# Fitting a nanobody to a DOD-type homing endonuclease domain

A surface that mixes charges, aromatic rings and exposed backbone poses a problem of placement. Polar groups give up water on binding and need new partners, while nonpolar groups need close packing. The target here, a DOD-type homing endonuclease domain-containing protein from the Parcubacteria group, offered such a surface to a nanobody. All structures, and all gains or losses in binding, were computational estimates rather than measurements.

Target: MPFSPRANLKIQIPSWIISNKKYIVRYLRGLYEAEGSYSVHKPTYTYKVRFSNSNISMLENVSKLVTKIGFHPHRSKKMIQLSKKNEVLKFLKLIQFRKY

Starting nanobody: QVQLQESGGGLVQAGGSLRLSCAASGTLSSYNTAGWYRQAPGKEREFVATIYSTGNTYYADSVKGRFTISRDNAKNTVYLQMNSLKPEDTAVYYCAVSKEYAIRKESVFPYWGQGTQVTVSS

Computed backbone of the complex, before any changes:
């Protein structure tokens, strides 16, 4: 068992965030600023936005929120990814992860 | 593939300035994010600043307004201008580059320099 409780810490999202898409977007923006990355490379038709975290509860929360606002993330062990071109471009604009 | 070499560190009095350089052995313009991180003794490495190939910049709150990141693709060099230095800025400063875009996700960077020591005395 890890000595630190943070990897398995259950993290609950405040109910007032969940109730409003604007608050969900702001919450996701902060998380993706810290733990997100993206690739856009037209010649190879590469469109990806990723969120990585070692805390399982955080991954579940982010996956649920991204789904709730209309996207279809793929979940793996420590990562969440969007990889459809239209979803990636729409999501990056929505959370303002890139300026243009 | 790319090799990074930092320079410009040293000892400086509080309130002073230093300019760090990070020379890349390859084509810097092919990397979408370049950044500076720092590590003080006994602490985890922490984000300082990133710059995208598009020119967008991002800073840690602790350095915003005092530090300026820039890149010169013609010289394959990333810079960190550090003004109004404080003892808390004492650390080894590392530059890093990535093909991906990220604001402060450290794990996005596969290529790192060896670091340059900055020491700010009171």
């Amino acid at each position: 068992m890890p000595f630190s409780p943070r990897a398995n810490l259950k993290i609950q999202i405040p109910s007032w965030i969940i109730s409003n898409k604007k608050y969900i977007v702001r919450y996701l923006r902060g998380l993706y600023e810290a733990e997100g990355s993206y690739s856009v490379h037209k010649p190879t038709y590469t469109y990806k936005v990723r969120f990585s975290n070692s805390n399982i509860s955080m991954l579940e929360n982010v996956s649920k929120l991204v789904t709730k606002i209309g996207f279809h993330p793929h979940r793996s062990k420590k990562m969440i990814q969007l990889s459809k071109k239209n979803e990636v471009l729409k999501f990056l604009k929505l959370i303002q992860f890139r300026k243009y | 593939q790319v090799q990074l070499q930092e320079s410009g560190g040293g000892l400086v009095q509080a309130g002073g300035s230093l300019r760090l350089s990070c020379a890349a052995s390859g084509t810097l313009s092919s990397y979408n994010t370049a950044g500076w991180y720092r590590q003080a003794p006994g602490k985890e490495r922490e984000f300082v600043a990133t710059i995208y190939s598009t020119g967008n910049t991002y800073y840690a709150d602790s350095v915003k307004g005092r530090f300026t990141i820039s890149r010169d693709n013609a010289k394959n060099t990333v810079y960190l201008q550090m003004n109004s230095l404080k003892p808390e800025d004492t650390a080894v400063y590392y530059c890093a580059v990535s093909k991906e875009y990220a604001i402060r996700k450290e794990s996005v960077f596969p290529y790192w320099g060896q670091g340059t020591q900055v020491t700010v005395s009171s």

Numbering ran sequentially along each chain, not by an antibody convention. Each mutant was built on and compared with the parent, the best design up to that point.

The starting interface rested on the nanobody's CDR3 loop. Its E100 hydrogen-bonded to target S37 and formed a salt bridge with target R50. Y101 packed against target Y38 and paired with its backbone, A102 lay against S37, I103 against E33 and F97, and R104 against A34. K105 touched target E35 and G36 and hydrogen-bonded to S37 and S52.

## CDR3 along the target strand

N56E/E100P was predicted to weaken binding greatly. Binder N56, in CDR2, had made no steady contact, but proline at 100 removed the carboxylate that engaged target S37 and R50. Proline also constrains the backbone, so it was the likelier cause. No reliable pose emerged to confirm this.

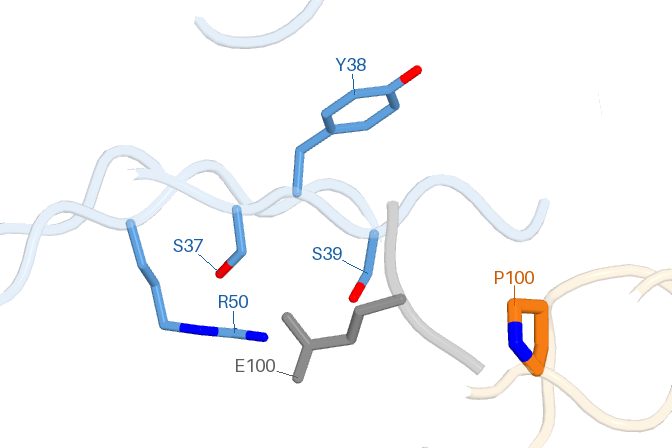
E100P laid onto the parent's pose near target S37, Y38, S39 and R50, with the old side chain gray, the new one orange and target residues blue. Each close-up shows one of several predicted models, with close polar atoms joined by dashes; the text goes by what most predictions agree on, which may be fewer bonds.

The predicted effect of Y52F/E100D on affinity was strongly beneficial. Binder D100 gave up target S37 and R50, instead packing against and hydrogen-bonding to S39. F52 grazed target F97, whereas tyrosine had also brushed Y38. Binder R104 traded its packing on A34 for a backbone hydrogen bond with E33, and A102 left S37. The shorter acid may have seated the loop better, although the mutations were not separated. This mutant became the parent.

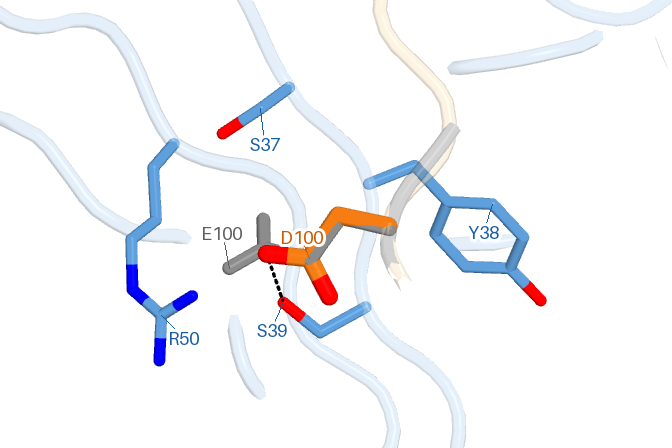
E100D beside target S37, Y38, S39 and R50.

## CDR3 at the acidic helix and neighboring strand

For G55N/I103R, the prediction was much reduced binding. Binder position 55 made no steady contact before or after. R103 gained a salt bridge with target E33 and a hydrogen bond to the Q96 backbone, but lost isoleucine's packing on F97. The pose shifted, bringing binder D100 to target R50 and binder F52 and Y101 against target Y100. Meanwhile R104 lost its backbone bond to E33, and K105 its hydrogen bonds to E35 and S52. These losses apparently outweighed the new charge pairs.

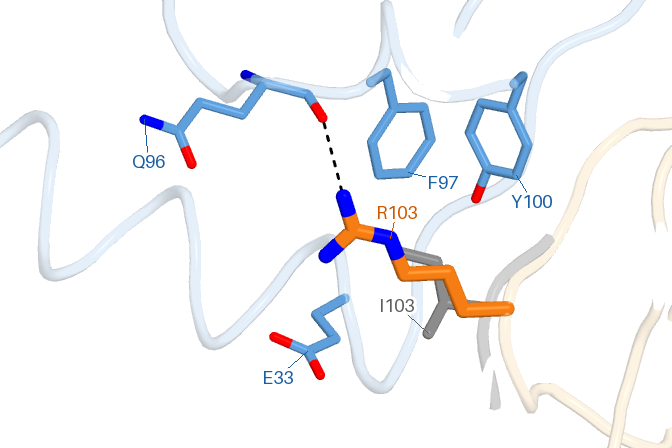
I103R with target E33, Q96, F97 and Y100.

G55N/I103R/E106I also seemed, in the model, to diminish affinity sharply. Binder positions 55 and 106 had no steady contact in either form. R103 again paired with target E33 without covering F97, and R104 again lost its backbone bond. New contacts from binder Y58 to target E33 and from F52 to target Y100 did not compensate.

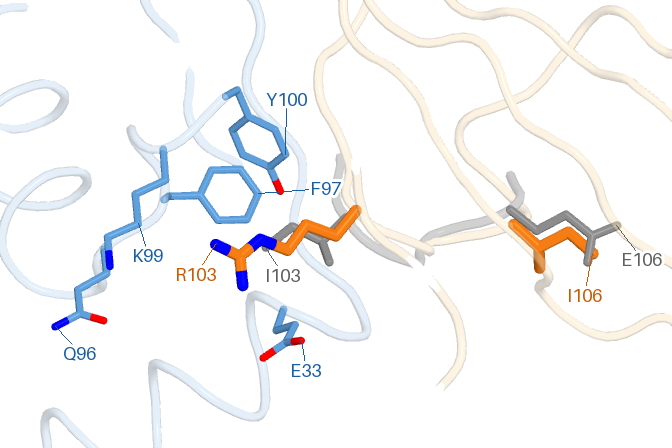
I103R/E106I with target E33, Q96, F97, K99 and Y100.

With Y58I/R104Y, predicted binding went down steeply. Binder Y58 had only grazed target F97, and R104 had bonded to E33 through its backbone, which tyrosine could in principle also do. The mutant had no dependable pose, and the old contacts did not explain why.

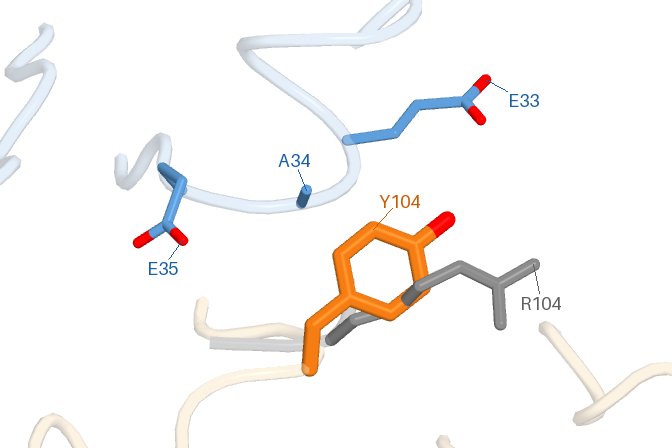
R104Y laid onto the parent's pose near target E33, A34 and E35.

Y101V/R104K was computed to weaken binding severely, leaving the pose uncertain. Lysine preserved the charge at binder position 104, whereas valine removed the ring that lay against target Y38. That lost packing may have been needed to support the backbone pairing beside it.

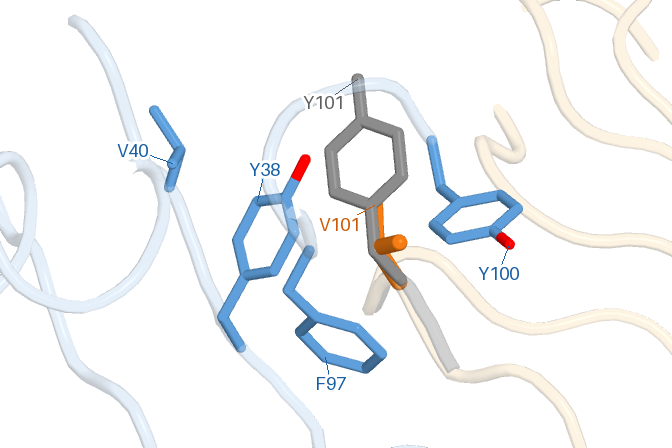
Y101V with target Y38, V40, F97 and Y100.

The expected effect of K99S/D100E/K105R on affinity was detrimental. Binder position 99 made no steady contact either way. E100 regained target S37 and R50 and still touched S39, but no longer hydrogen-bonded to it. R105 kept target S52 and added S37, yet lost the bond to the E35 backbone while still packing there. Even a new salt bridge from R104 to target E33 did not offset the changes, suggesting that placement mattered more than added charge pairs.

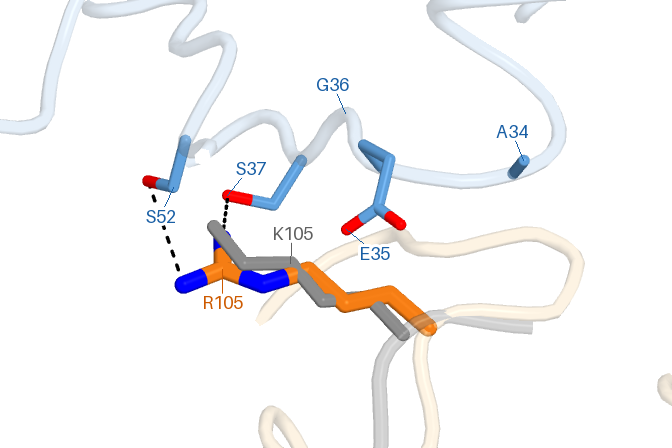
K105R with target A34, E35, G36, S37 and S52.

For F52P/I103L/R104G, the calculation indicated far poorer binding and gave no trustworthy pose. Leucine altered the branching of the binder side chain lying against target E33 and F97. Proline could have distorted CDR2, and glycine could have loosened the CDR3 backbone where it met E33. These possibilities could not be distinguished.

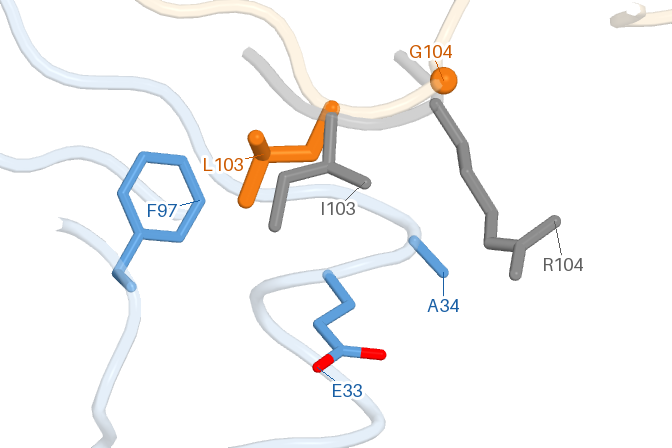
I103L/R104G laid onto the parent's pose near target E33, A34 and F97.

## CDR2 and CDR3 around the target loop

T54I/I103R/P110A seemed to enhance affinity in the model. This time binder R103 formed the salt bridge with target E33 while retaining packing on E33 and F97, a dual role suited to arginine's charged tip and hydrocarbon stem. Binder T54 had contacted target Y100; I54 instead lay against R98, joined by F52 and N56. Binder D100 added packing on Y38, and position 110 stayed out of steady contact.

R104 again lost its backbone bond to E33, so that bond was evidently dispensable. The value of R103 appeared to depend on its surroundings, perhaps on keeping F97 covered. All three mutations passed into the new parent.

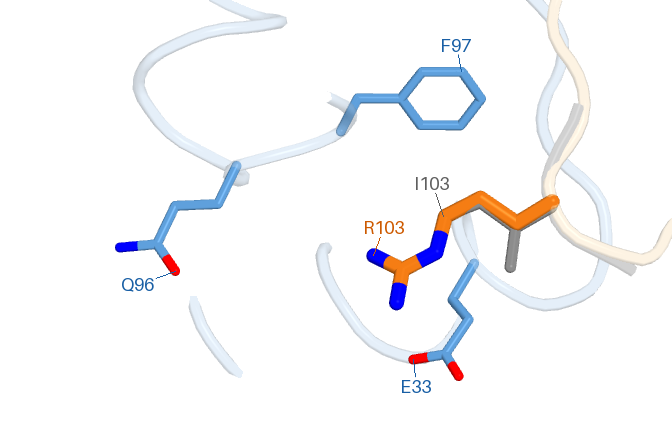
I103R with target E33, Q96 and F97.

With D100S/R104K, computed binding fell a long way. Binder S100 kept the hydrogen bond to target S39 but lost packing on Y38 and S39, while K104 touched A34 as arginine had. Binder Y101 lost its packing on V40 and its hydrogen bond to R98. N56 exchanged packing on target K99 for a bond to the R98 backbone, and A102 returned to S37. A hydrogen bond to S39 was apparently not enough by itself.

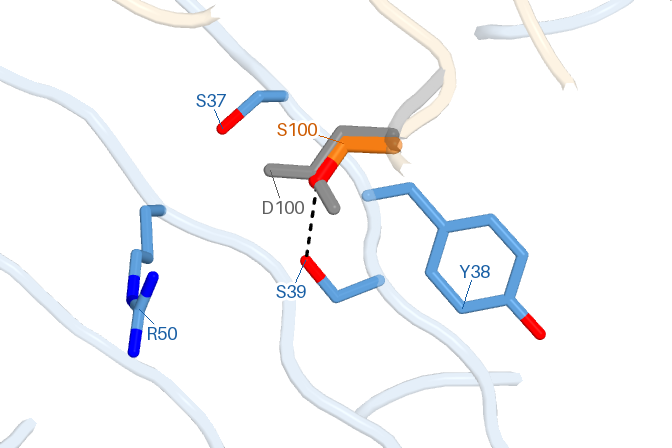
D100S beside target S37, Y38, S39 and R50.

I54T/R103G/K105F was predicted to weaken binding drastically, and no pose could be assigned with confidence. Glycine removed the binder side chain spanning target E33 and F97, phenylalanine replaced a positive charge beside E35, and threonine offered R98 less nonpolar surface. Stripping basic residues from beside the acidic helix was a plausible cause.

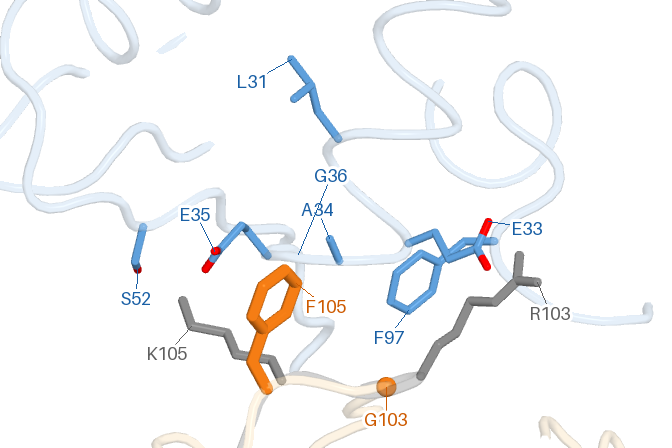
R103G/K105F laid onto the parent's pose near target E33, A34, E35, S52 and F97.

The modelled effect of I54F/D100P/R104P on affinity was strongly detrimental, again without a reliable pose. The mutations replaced binder residues lying against target R98, Y38 and S39, and A34, respectively. Proline lacks a backbone NH and restricts chain geometry, so two in CDR3 probably disturbed its fit.

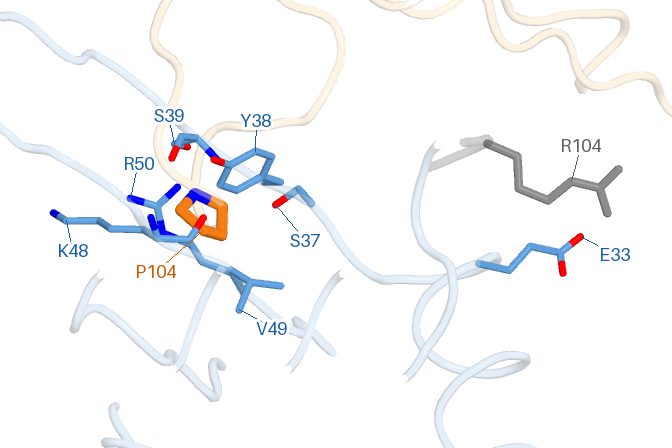
R104P laid onto the parent's pose near target E33, S37, Y38, S39 and R50.

For Y101V/R103Y, the prediction was a large loss of binding, with the pose unresolved. In this parent, binder Y101 packed against target Y38, V40 and R98 and hydrogen-bonded to R98. Valine had neither that reach nor a hydroxyl, and tyrosine at 103 could not reproduce the salt bridge with target E33.

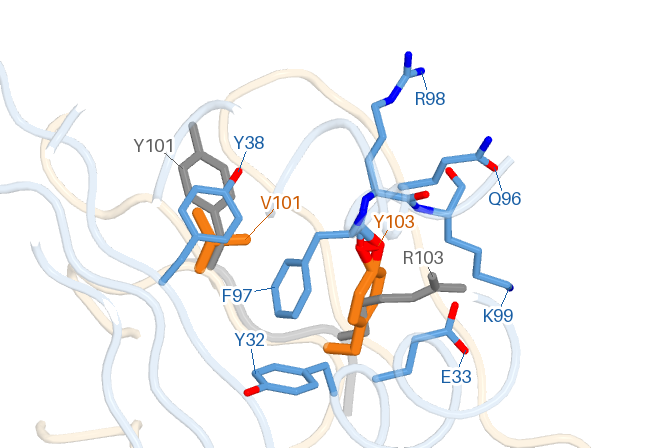
Y101V/R103Y with target E33, Y38, Q96, F97 and R98.

F52Y/Y101N/K105F seemed, by calculation, to diminish affinity greatly and yielded no convincing pose. It added a hydroxyl to the binder ring against target R98, removed the ring against Y38 and V40, and removed the charge beside E35. Asparagine, like valine before it, was probably too small to replace Y101, although neither was tested alone.

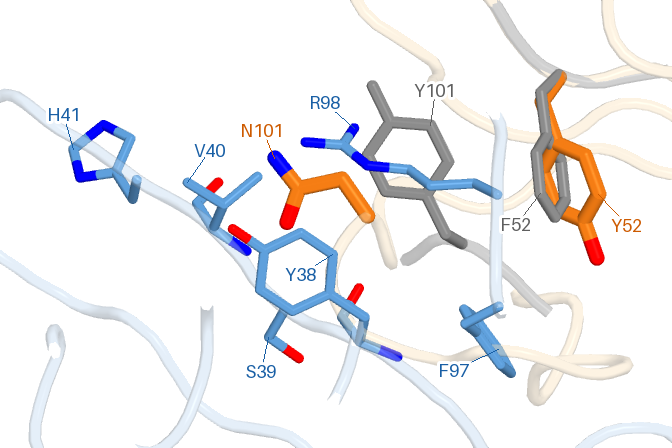
F52Y/Y101N laid onto the parent's pose near target Y38, V40, F97 and R98.

## The CDR2 edge of the interface

With I54T/N56S, predicted binding went down. Binder T54 lost steady contact with the target, and S56 exchanged packing on R98 and K99 for a hydrogen bond to the K99 backbone. R103 gained a bond to the F97 backbone. The result suggested that covering the long stems of these basic target residues was worth more than the added hydrogen bonds.

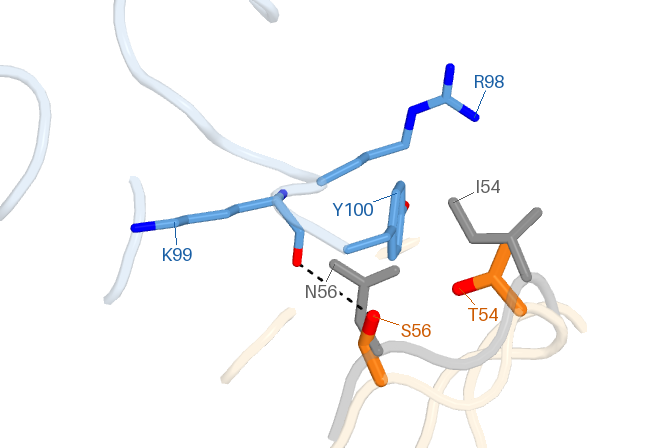
I54T/N56S with target R98, K99 and Y100.

G55N/Y58W was predicted to strengthen binding. Binder Y58 had only brushed target F97 and R98, but the larger tryptophan packed against K99, a good match between an aromatic face and a lysine side chain. N55, unlike glycine, just reached K99. Binder F52 gained packing on F97, N56 bonded to the K99 backbone, and R104 recovered its backbone bond with E33, while I54 left R98 and D100 left Y38. The contacts pointed to W58 as the main contributor, without isolating it. This mutant became the parent.

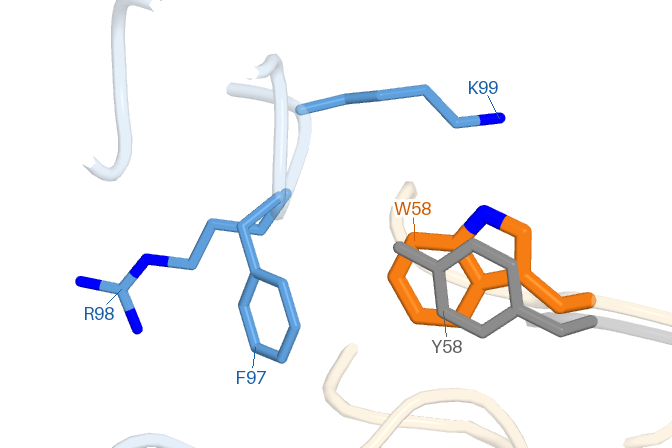
Y58W with target F97, R98 and K99.

The computed effect of N55G/D100E on affinity was detrimental. Glycine withdrew the binder's light touch on target K99. E100 again reached target S37 and R50 at the cost of the S39 hydrogen bond, and Y101 lost its hydrogen bond to R98, although I54 regained packing there. Once more, the design with the shorter acid was favored.

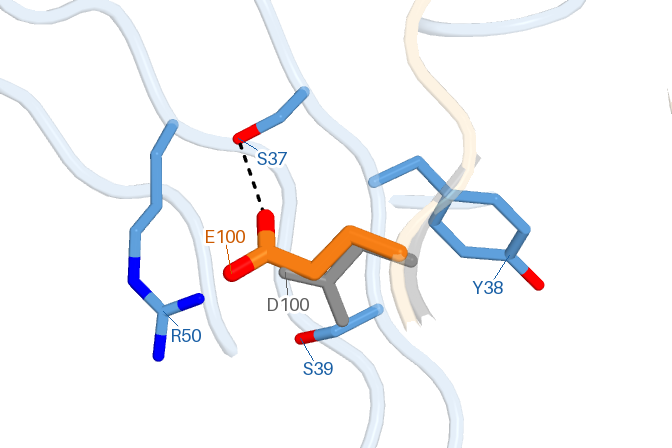
D100E beside target S37, Y38, S39 and R50.

## The assembled interface

The best design carried Y52F/T54I/G55N/Y58W/E100D/I103R/P110A. It had a confidently modelled interface and was predicted to bind far better than the starting nanobody.

Final nanobody: QVQLQESGGGLVQAGGSLRLSCAASGTLSSYNTAGWYRQAPGKEREFVATIFSINNTWYADSVKGRFTISRDNAKNTVYLQMNSLKPEDTAVYYCAVSKDYARRKESVFAYWGQGTQVTVSS

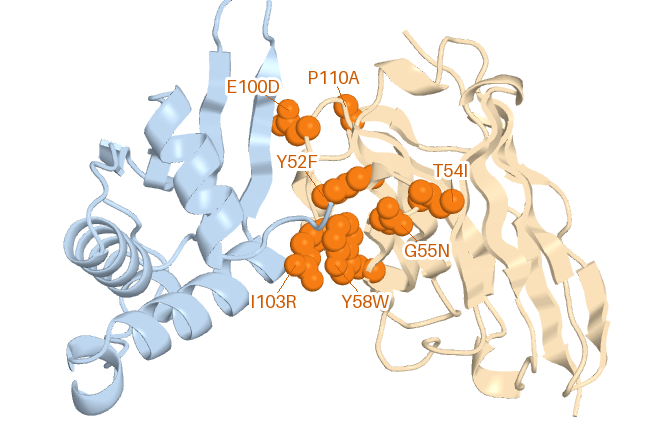
The final complex, with the target pale blue, the binder pale orange and side chains that differ from the start as orange spheres.

Along the target strand, the predictions favored a short acid, binder D100, hydrogen-bonded to S39. Beside it they favored the aromatic Y101, paired with the Y38 backbone and reaching V40 and R98. At the acidic helix they favored long, basic side chains: R103 pairing with E33 while covering F97 and bonding to the Q96 backbone, and K105 engaging the E35 backbone and S52. R104 was retained, although its contacts did not explain a need for arginine. Over the target's F97, R98 and K99, they favored CDR2 packing from the aromatic F52 and W58, with N56 adding both packing and a bond to the K99 backbone.

Because mutations came in groups, these preferences were inferences. The predictions argued against proline or glycine at the binder's contact positions, small residues at 101, and loss of positive charge at 105. They also disfavored gaining a salt bridge at the expense of fit, whether by reaching for target R50 or by uncovering F97.